# A minibinder against ribosomal protein S8

The target is 30S ribosomal protein S8 from an unclassified Candidatus Micrarchaeota.

Target sequence: MDTLADTMNSLKVAEAKGKSTVRVKVVSKLVKGVLDLLKENNYLNSVETDTAARHPEIVVELAGRITDCGVIKPRYAVKAASIEDYEHRVLPAQGVGLIILSTPKGLMTNVQAKKDNQGGRLLAYVY

Starting binder sequence: SEEEKVEELKKKAREIVKKYGVKFRKGYSIEKFLEDIEILKRAMFNIKRDGKYMEEQLKRLRDYIRKMGRKKKFSEEAINDILELFQ

A model of the two together, with the target as the first chain:
């Protein structure tokens, strides 16, 4: 079961419908980390964990900035030098959108990974 | 200067929003729209500078602009005016 794929699809569908809020009901450290990166990069307005319910949920406020998003499968291991090749395959143009990678230093965007000369595994895209 | 070209582009983009009475959904704004316009200008500049697969990449960028505009509920006329900013 791919909880990240379900989460990214929920964001995509909610943005297409013009909704302002998405509740993510299956919470993991990976999912929270990806959502936090999207918020830090201004694709989301807020990402808050709601602990008042019997089961924690993540409440996401949408910014209306997501045109498309999803997971990248398989999770290719890529060197820092190869990141741009995948940008061209996945994103609509250079400098438009983001790829999220898992690296030994944690989750990071393609922009930060190139700056740090850091390879990793491809997880998701947004644009 | 490039800064002057960006500001001129943003001025024209503001005029399109005003001309068509564009209403932005909650969580989006004219400022975020202008940031997106600047990003698209840089993308077009990079495609032209690099030259590699230029016609294919320009088509993809224009298709992206159409998709983005439709998802943001811009009229086709407004989208066409936006596309002209990047000719």
């Amino acid at each position: 079961m791919d909880t990240l794929a379900d989460t990214m699809n929920s964001l995509k569908v909610a943005e297409a419908k013009g909704k302002s809020t998405v509740r993510v009901k299956v919470v993991s450290k990976l999912v929270k980390g990806v959502l936090d990166l999207l918020k830090e990069n201004n694709y989301l307005n807020s990402v808050e964990t709601d602990t008042a319910a019997r089961h924690p949920e993540i409440v996401v406020e949408l910014a209306g900035r997501i045109t498309d998003c999803g997971v990248i499968k398989p999770r290719y291991a890529v060197k820092a030098a190869s990141i741009e090749d995948y940008e061209h395959r996945v994103l609509p143009a250079q400098g438009v959108g983001l790829i999220i990678l898992s690296t030994p230093k944690g989750l990071m965007t393609n922009v930060q990974a190139k700056k740090d000369n850091q390879g990793g595994r491809l997880l998701a895209y947004v644009y | 200067s490039e800064e002057e070209k960006v500001e001129e582009l943003k001025k024209k983009a503001r005029e399109i929003v005003k001309k068509y009475g564009v209403k932005f959904r909650k969580g989006y704004s004219i400022e975020k729209f202008l940031e997106d316009i600047e990003i698209l200008k840089r993308a077009m500049f990079n495609i032209k500078r690099d030259g590699k697969y230029m016609e294919e990449q320009l088509k993809r960028l224009r298709d992206y602009i159409r998709k983005m505009g439709r998802k943001k509920k811009f009229s086709e006329e407004a989208i066409n005016d936006i596309l002209e900013l990047f000719q």

All structures and effects described here are predictions from a structural model, and none has been verified by experiment.

## The binder's second and third helices

The first mutant carries p.Arg49Met, in binder helix 2, where the arginine has no lasting contact with the target. It is predicted to bind more weakly than the starting design, which remains the template, meaning the best design so far. The model cannot place the mutant reliably, and the contacts do not explain why.

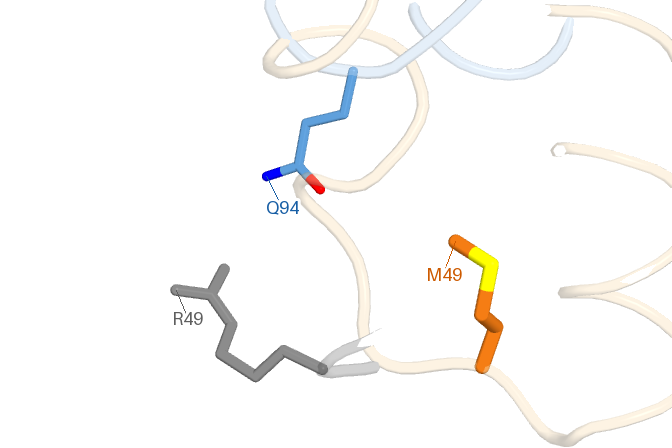
The p.Arg49Met replacement is laid onto the template's pose near target Gln94, with the old side chain gray, the new one orange and the target blue. These views use one predicted model apiece and draw its polar contacts as dashes; the description keeps to bonds found in a majority of the models.

In helix 3, p.Tyr64His replaces a ring resting against target Thr67, Pro92, Val96 and Tyr127. The change is expected to enhance affinity, and the mutant becomes the template. Histidine keeps these contacts except Val96, which binder Leu40 now meets. The smaller ring may let the two helices share this surface more comfortably.

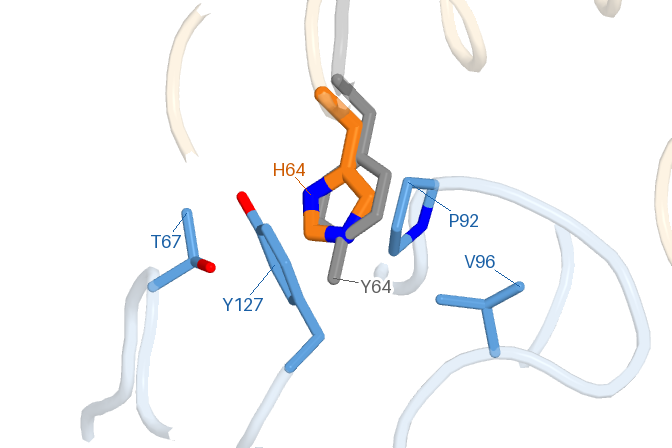
The p.Tyr64His replacement is shown with target Thr67, Pro92, Val96 and Tyr127.

The next mutant combines p.Ile39Leu, p.Leu40Met and p.Gln57Met. In the template, Ile39 grazes target Gly95 and Val96, Leu40 leans on Val96, and Gln57 brushes target His88. The result is a large predicted loss, so none is kept. No dependable pose emerges, and the effect cannot be assigned to any one replacement.

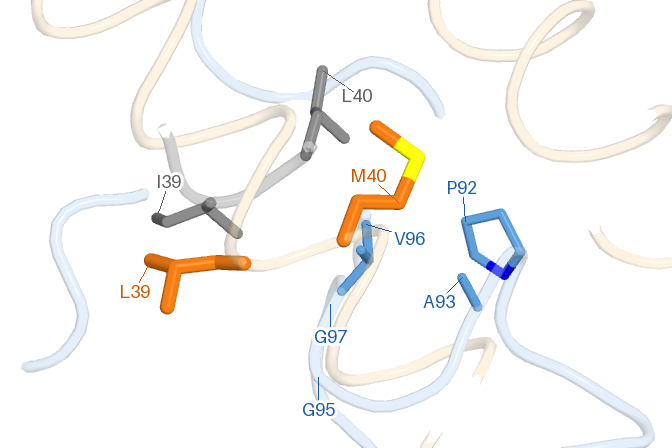
The p.Ile39Leu and p.Leu40Met replacements are laid onto the template's pose beside target Pro92, Ala93, Gly95, Val96 and Gly97.

## Contacts with the target's backbone

Binder Arg25, in a loop, forms a salt bridge with target Glu15, hydrogen-bonds to the backbone of Lys19 and lies against Gly18 and Gly64. With p.Arg25Lys, predicted affinity is essentially unchanged, and the template keeps arginine. Lysine only skims target Gly18, so the arginine's contacts seem to contribute less than their appearance suggests.

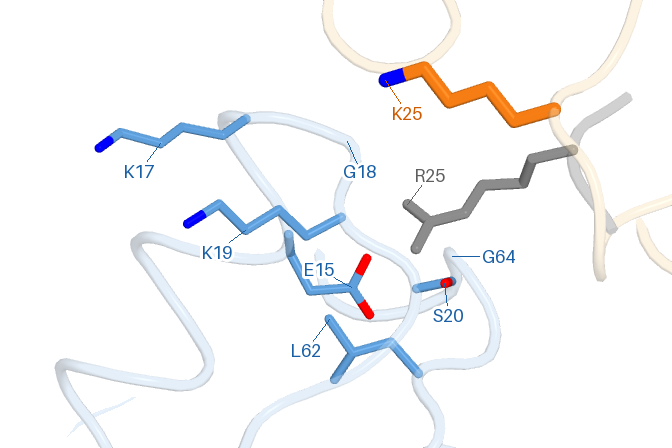
The p.Arg25Lys replacement is shown with target residues including Glu15, Gly18, Lys19 and Gly64.

In helix 3, p.Arg60Phe removes an arginine that hydrogen-bonds to the backbone of target His88 and Leu91. This mutant is predicted to bind much more weakly and is discarded. Its placement is uncertain, but a likely cause is that phenylalanine cannot donate hydrogen bonds to the carbonyls at the end of the target's helix.

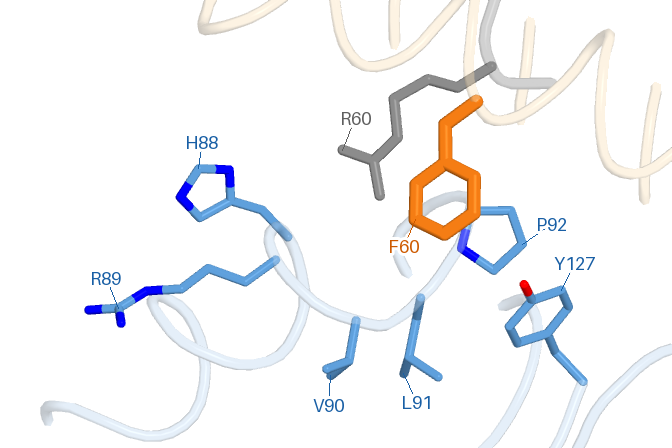
The p.Arg60Phe replacement is shown with target His88 through Pro92 and Tyr127.

## Around target Arg65, Pro92 and Val96

Binder Lys32, in helix 2, lies along target Arg65 and shares a backbone hydrogen bond with it. The replacement p.Lys32Asn is expected to help binding and enters the template. Asparagine hydrogen-bonds to Arg65, while binder Glu35 loses its salt bridge to that residue. Removing a positive charge from beside the target's arginine plausibly outweighs the lost pairing.

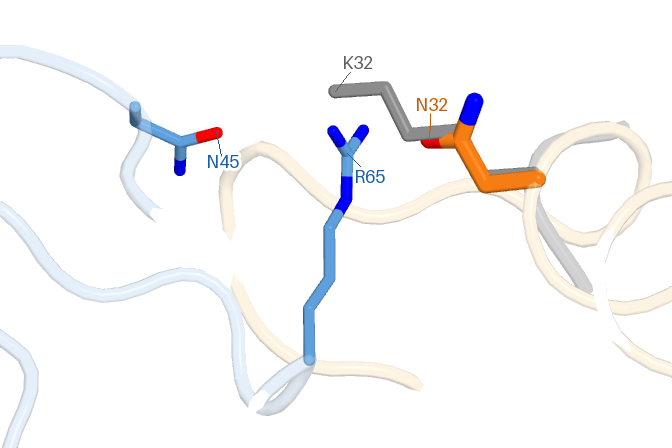
The p.Lys32Asn replacement is shown with target Asn45 and Arg65.

With p.His64Pro, the binder exchanges the ring that touches target Thr67, Pro92 and Tyr127. A steep drop in affinity is predicted, and histidine stays. The model settles on no reliable complex. Proline lacks a backbone NH and probably distorts helix 3, besides giving up the ring's contacts.

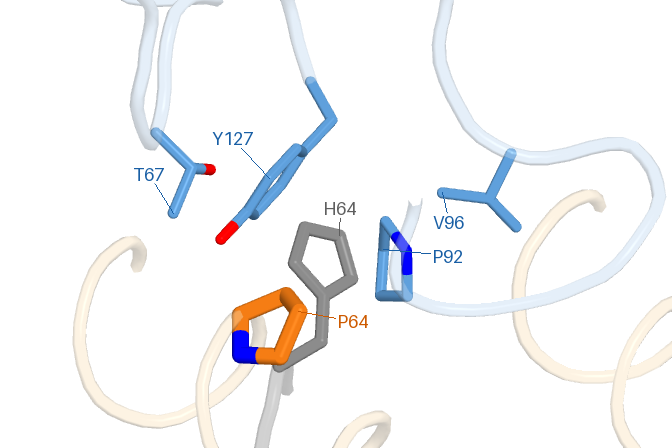
The p.His64Pro replacement is shown with target Thr67, Pro92, Val96 and Tyr127.

The replacement p.Leu40Tyr enlarges the side chain that sits against target Val96. It is expected neither to help nor to hurt, so leucine remains. Tyrosine still meets Val96, binder Leu61 gains contact with target Ala93, and binder Arg25 adds a hydrogen bond to the backbone of target Glu15. Apparently either side chain covers the valine adequately.

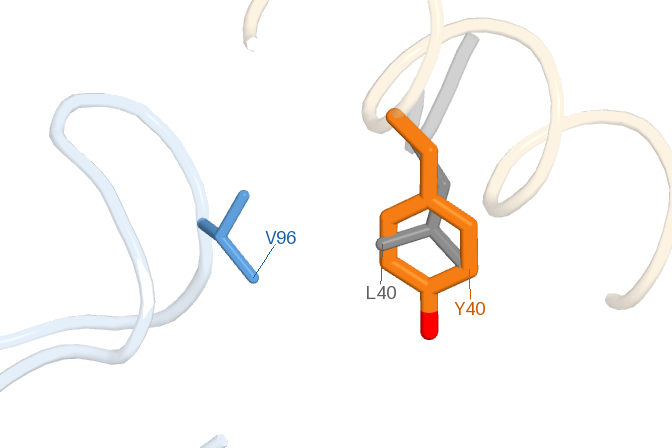
The p.Leu40Tyr replacement is shown with target Val96.

Next, p.Arg60Phe is tried in the template that now contains Asn32, where the arginine still bonds to the backbone of target His88 and Leu91. Again the predicted loss is large, and arginine is retained. This time a pose is available: phenylalanine nestles against target Val90, Leu91, Pro92 and Tyr127, while binder Tyr53 and Leu61 reach target His88 and Ala93, respectively. The added nonpolar contact seems a poor substitute for the backbone hydrogen bonds.

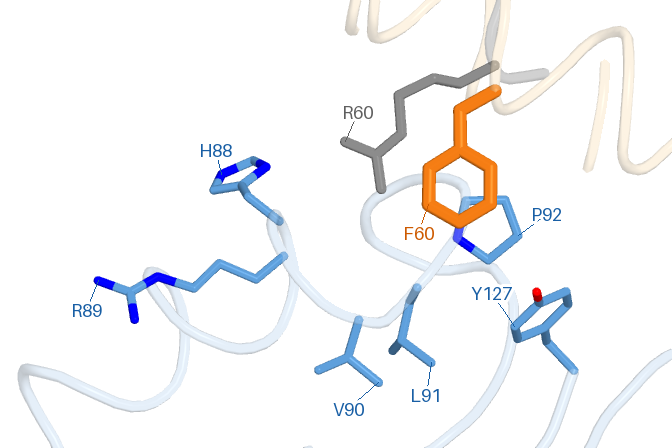
The p.Arg60Phe replacement is shown in this template with target His88 through Pro92 and Tyr127.

## The end of helix 3 and the binder's loop

One mutant brings together p.Ala43Val, p.Lys71Ala and p.Lys72Asp. Binder Ala43 lightly contacts target Ala93, Gln94 and Val96, Lys71 rests on target Thr67, and Lys72 hydrogen-bonds to the backbone of target Gly64. The combination is expected to reduce affinity sharply and is dropped. It has no trustworthy pose. Crowding at 43, lost contact at 71 and a negative charge facing a backbone carbonyl at 72 are all possible causes.

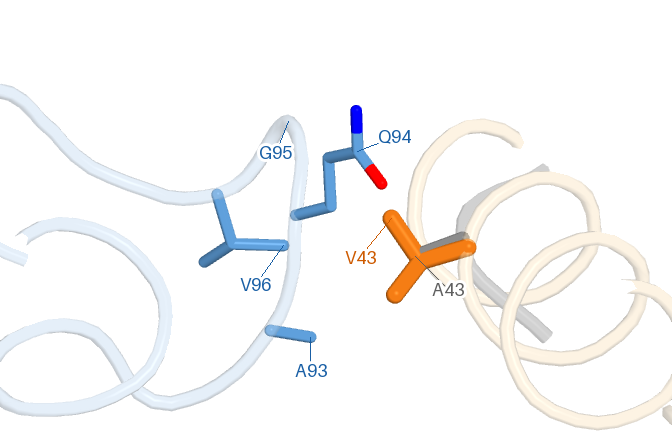
The p.Ala43Val replacement is shown with target Ala93, Gln94, Gly95 and Val96.

On its own, p.Lys71Leu changes the residue lying against target Thr67. This is a predicted gain, and it is carried forward. Leucine keeps Thr67 and also reaches target Ala16. A branched hydrocarbon probably suits these methyl groups better than a flexible, charged lysine does.

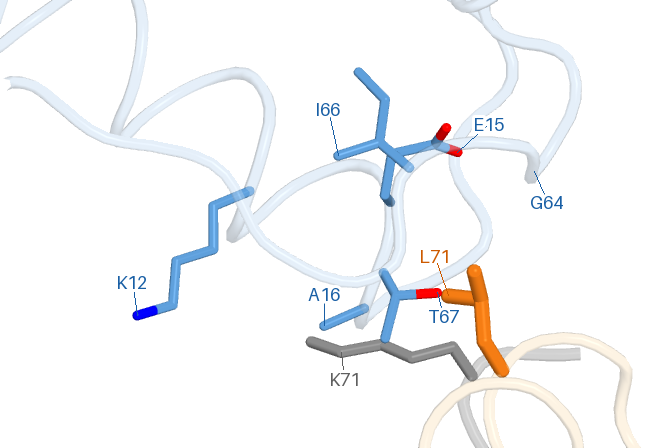
The p.Lys71Leu replacement is shown with target residues including Ala16 and Thr67.

In the binder's loop, p.Tyr28Leu replaces a ring that lies against target Arg65. Binding is predicted to be weaker, so the template keeps tyrosine. Leucine touches target Ala63, Gly64 and Arg65, but binder Lys72 loses its hydrogen bond to the Gly64 backbone. That loss may matter, as may the removal of an aromatic face from beside the arginine's positive charge.

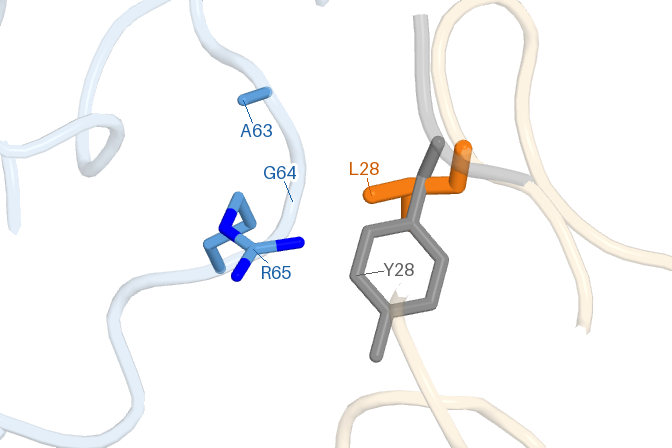
The p.Tyr28Leu replacement is shown with target Ala63, Gly64 and Arg65.

## Facing target His88 and the loop beyond it

Helix 3 receives p.Glu56Lys, p.Gln57Arg and p.Gly69Leu together. Glu56 and Gly69 have no persistent target contact, and Gln57 just reaches target His88 and Pro92. The mutant is predicted to bind more tightly and becomes the template. Arg57 now lies against His88, and binder Arg60 gains contact with Pro92, while Lys56 and Leu69 make no lasting contact. The longer side chain at 57 may help, and replacing glycine may steady the helix, but their contributions cannot be separated.

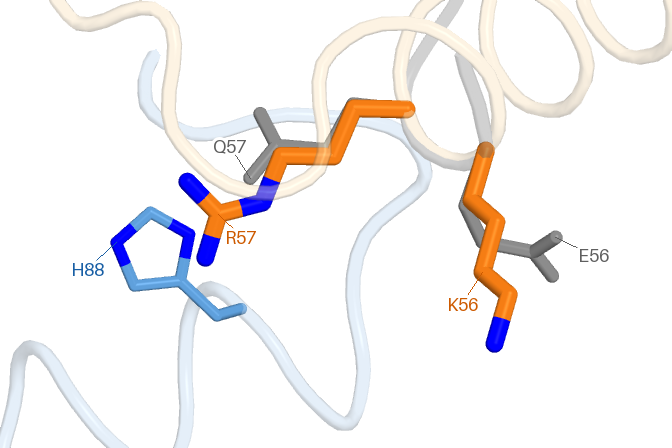
The p.Gln57Arg and p.Glu56Lys replacements are shown with target His88.

Another mutant combines p.Asp36Tyr, p.Leu61Lys and p.Lys67Gln. Binder Asp36 forms a salt bridge with target Arg65, Leu61 grazes target Pro92, Ala93 and Val96, and Lys67 leans on target Thr67. These changes are expected to hurt binding badly, and the template stands. The model finds no convincing arrangement. Losing the salt bridge or putting a charge beside a nonpolar patch could each be responsible.

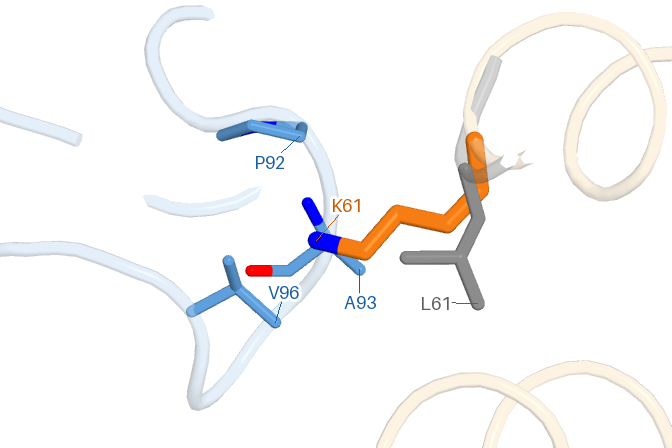
The p.Leu61Lys replacement is laid onto the template's pose beside target Pro92, Ala93 and Val96.

## Helix 1 and the edges of the interface

In helix 1, p.Arg14Lys alters a residue with no sustained target contact. Predicted binding stays about the same, and the replacement is not adopted. Lysine makes no contact either, and it preserves the charge.

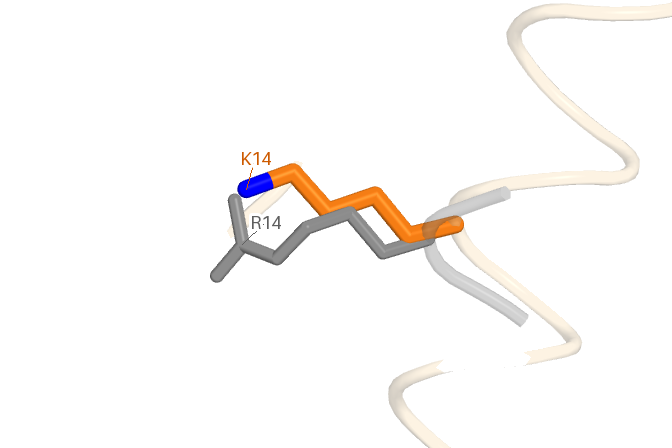
The p.Arg14Lys replacement is shown with no target residue close enough to draw.

The replacement p.Leu61Glu changes the leucine that lightly touches target Pro92, Ala93 and Val96. It is expected to reduce affinity greatly, so leucine stays. Glutamate makes the same faint contacts, but binder Asp36 loses its salt bridge to target Arg65, while binder Asn32 regains a hydrogen bond to it. A charge in this nonpolar setting is probably costly and may shift the helices, which would also fit the mutant containing Lys61.

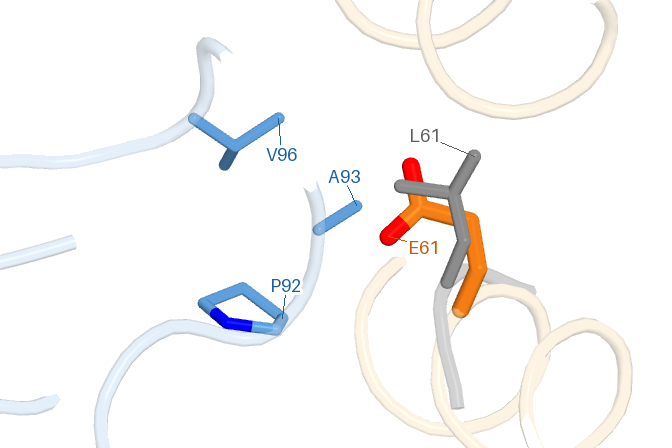
The p.Leu61Glu replacement is shown with target Pro92, Ala93 and Val96.

Binder Asn32 only brushes target Arg65 in the current template, and p.Asn32Gln lengthens it by one carbon. No appreciable change in affinity is predicted, and asparagine is kept. Glutamine both hydrogen-bonds to Arg65 and lies against it. The similar outcomes of the two amides suggest that shedding lysine's charge matters more than a particular hydrogen bond.

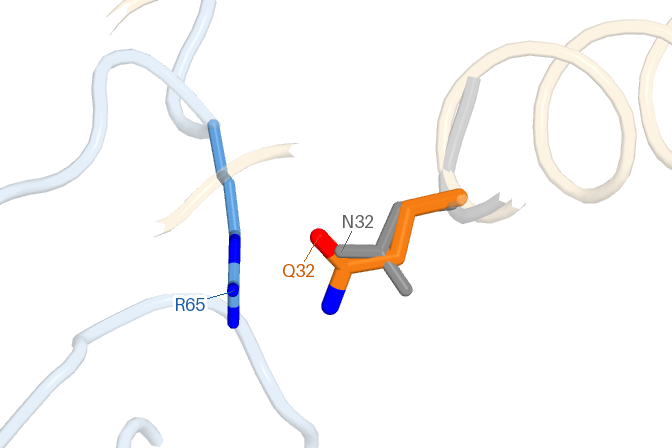
The p.Asn32Gln replacement is shown with target Arg65.

## The whole interface

The best design carries p.Lys32Asn, p.Glu56Lys, p.Gln57Arg, p.Tyr64His, p.Gly69Leu and p.Lys71Leu. It is predicted to bind far more tightly than the starting design, and its interface is modelled with confidence.

Final binder sequence: SEEEKVEELKKKAREIVKKYGVKFRKGYSIENFLEDIEILKRAMFNIKRDGKYMEKRLKRLRDHIRKMLRLKKFSEEAINDILELFQ

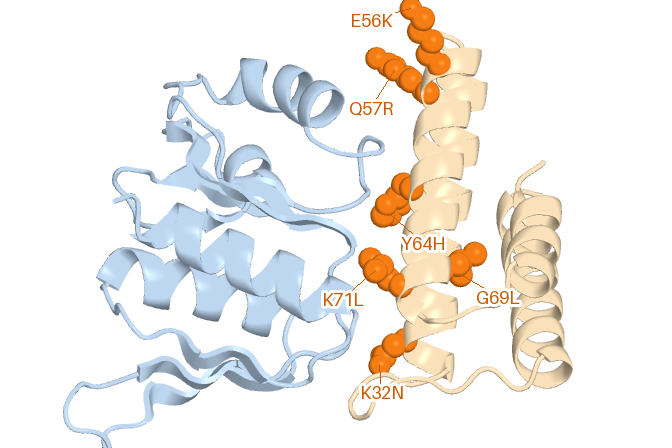
The final complex is shown with the target pale blue, the binder pale orange and the side chains that differ from the start as orange spheres.

Along binder helix 3, the predictions favor arginine at 60 to hydrogen-bond with the backbone of target His88, Arg89 and Leu91, histidine at 64 against target Thr67, Pro92 and Tyr127, and leucine at 71 over target Ala16 and Thr67. Arginine at 57, beside target His88, is supported only together with Lys56 and Leu69.

Around target Arg65, they favor a neutral amide at binder position 32 and tyrosine over leucine at 28. Binder Asp36 pairs with this arginine and binder Lys72 bonds to the target Gly64 backbone, though neither is replaced alone. Position 40 accepts leucine or tyrosine against target Val96, and position 25 accepts arginine or lysine.

The predictions argue against proline at 64, methionine at 49, a charge at 61, and trading the hydrogen bonds of Arg60 for phenylalanine's nonpolar contact.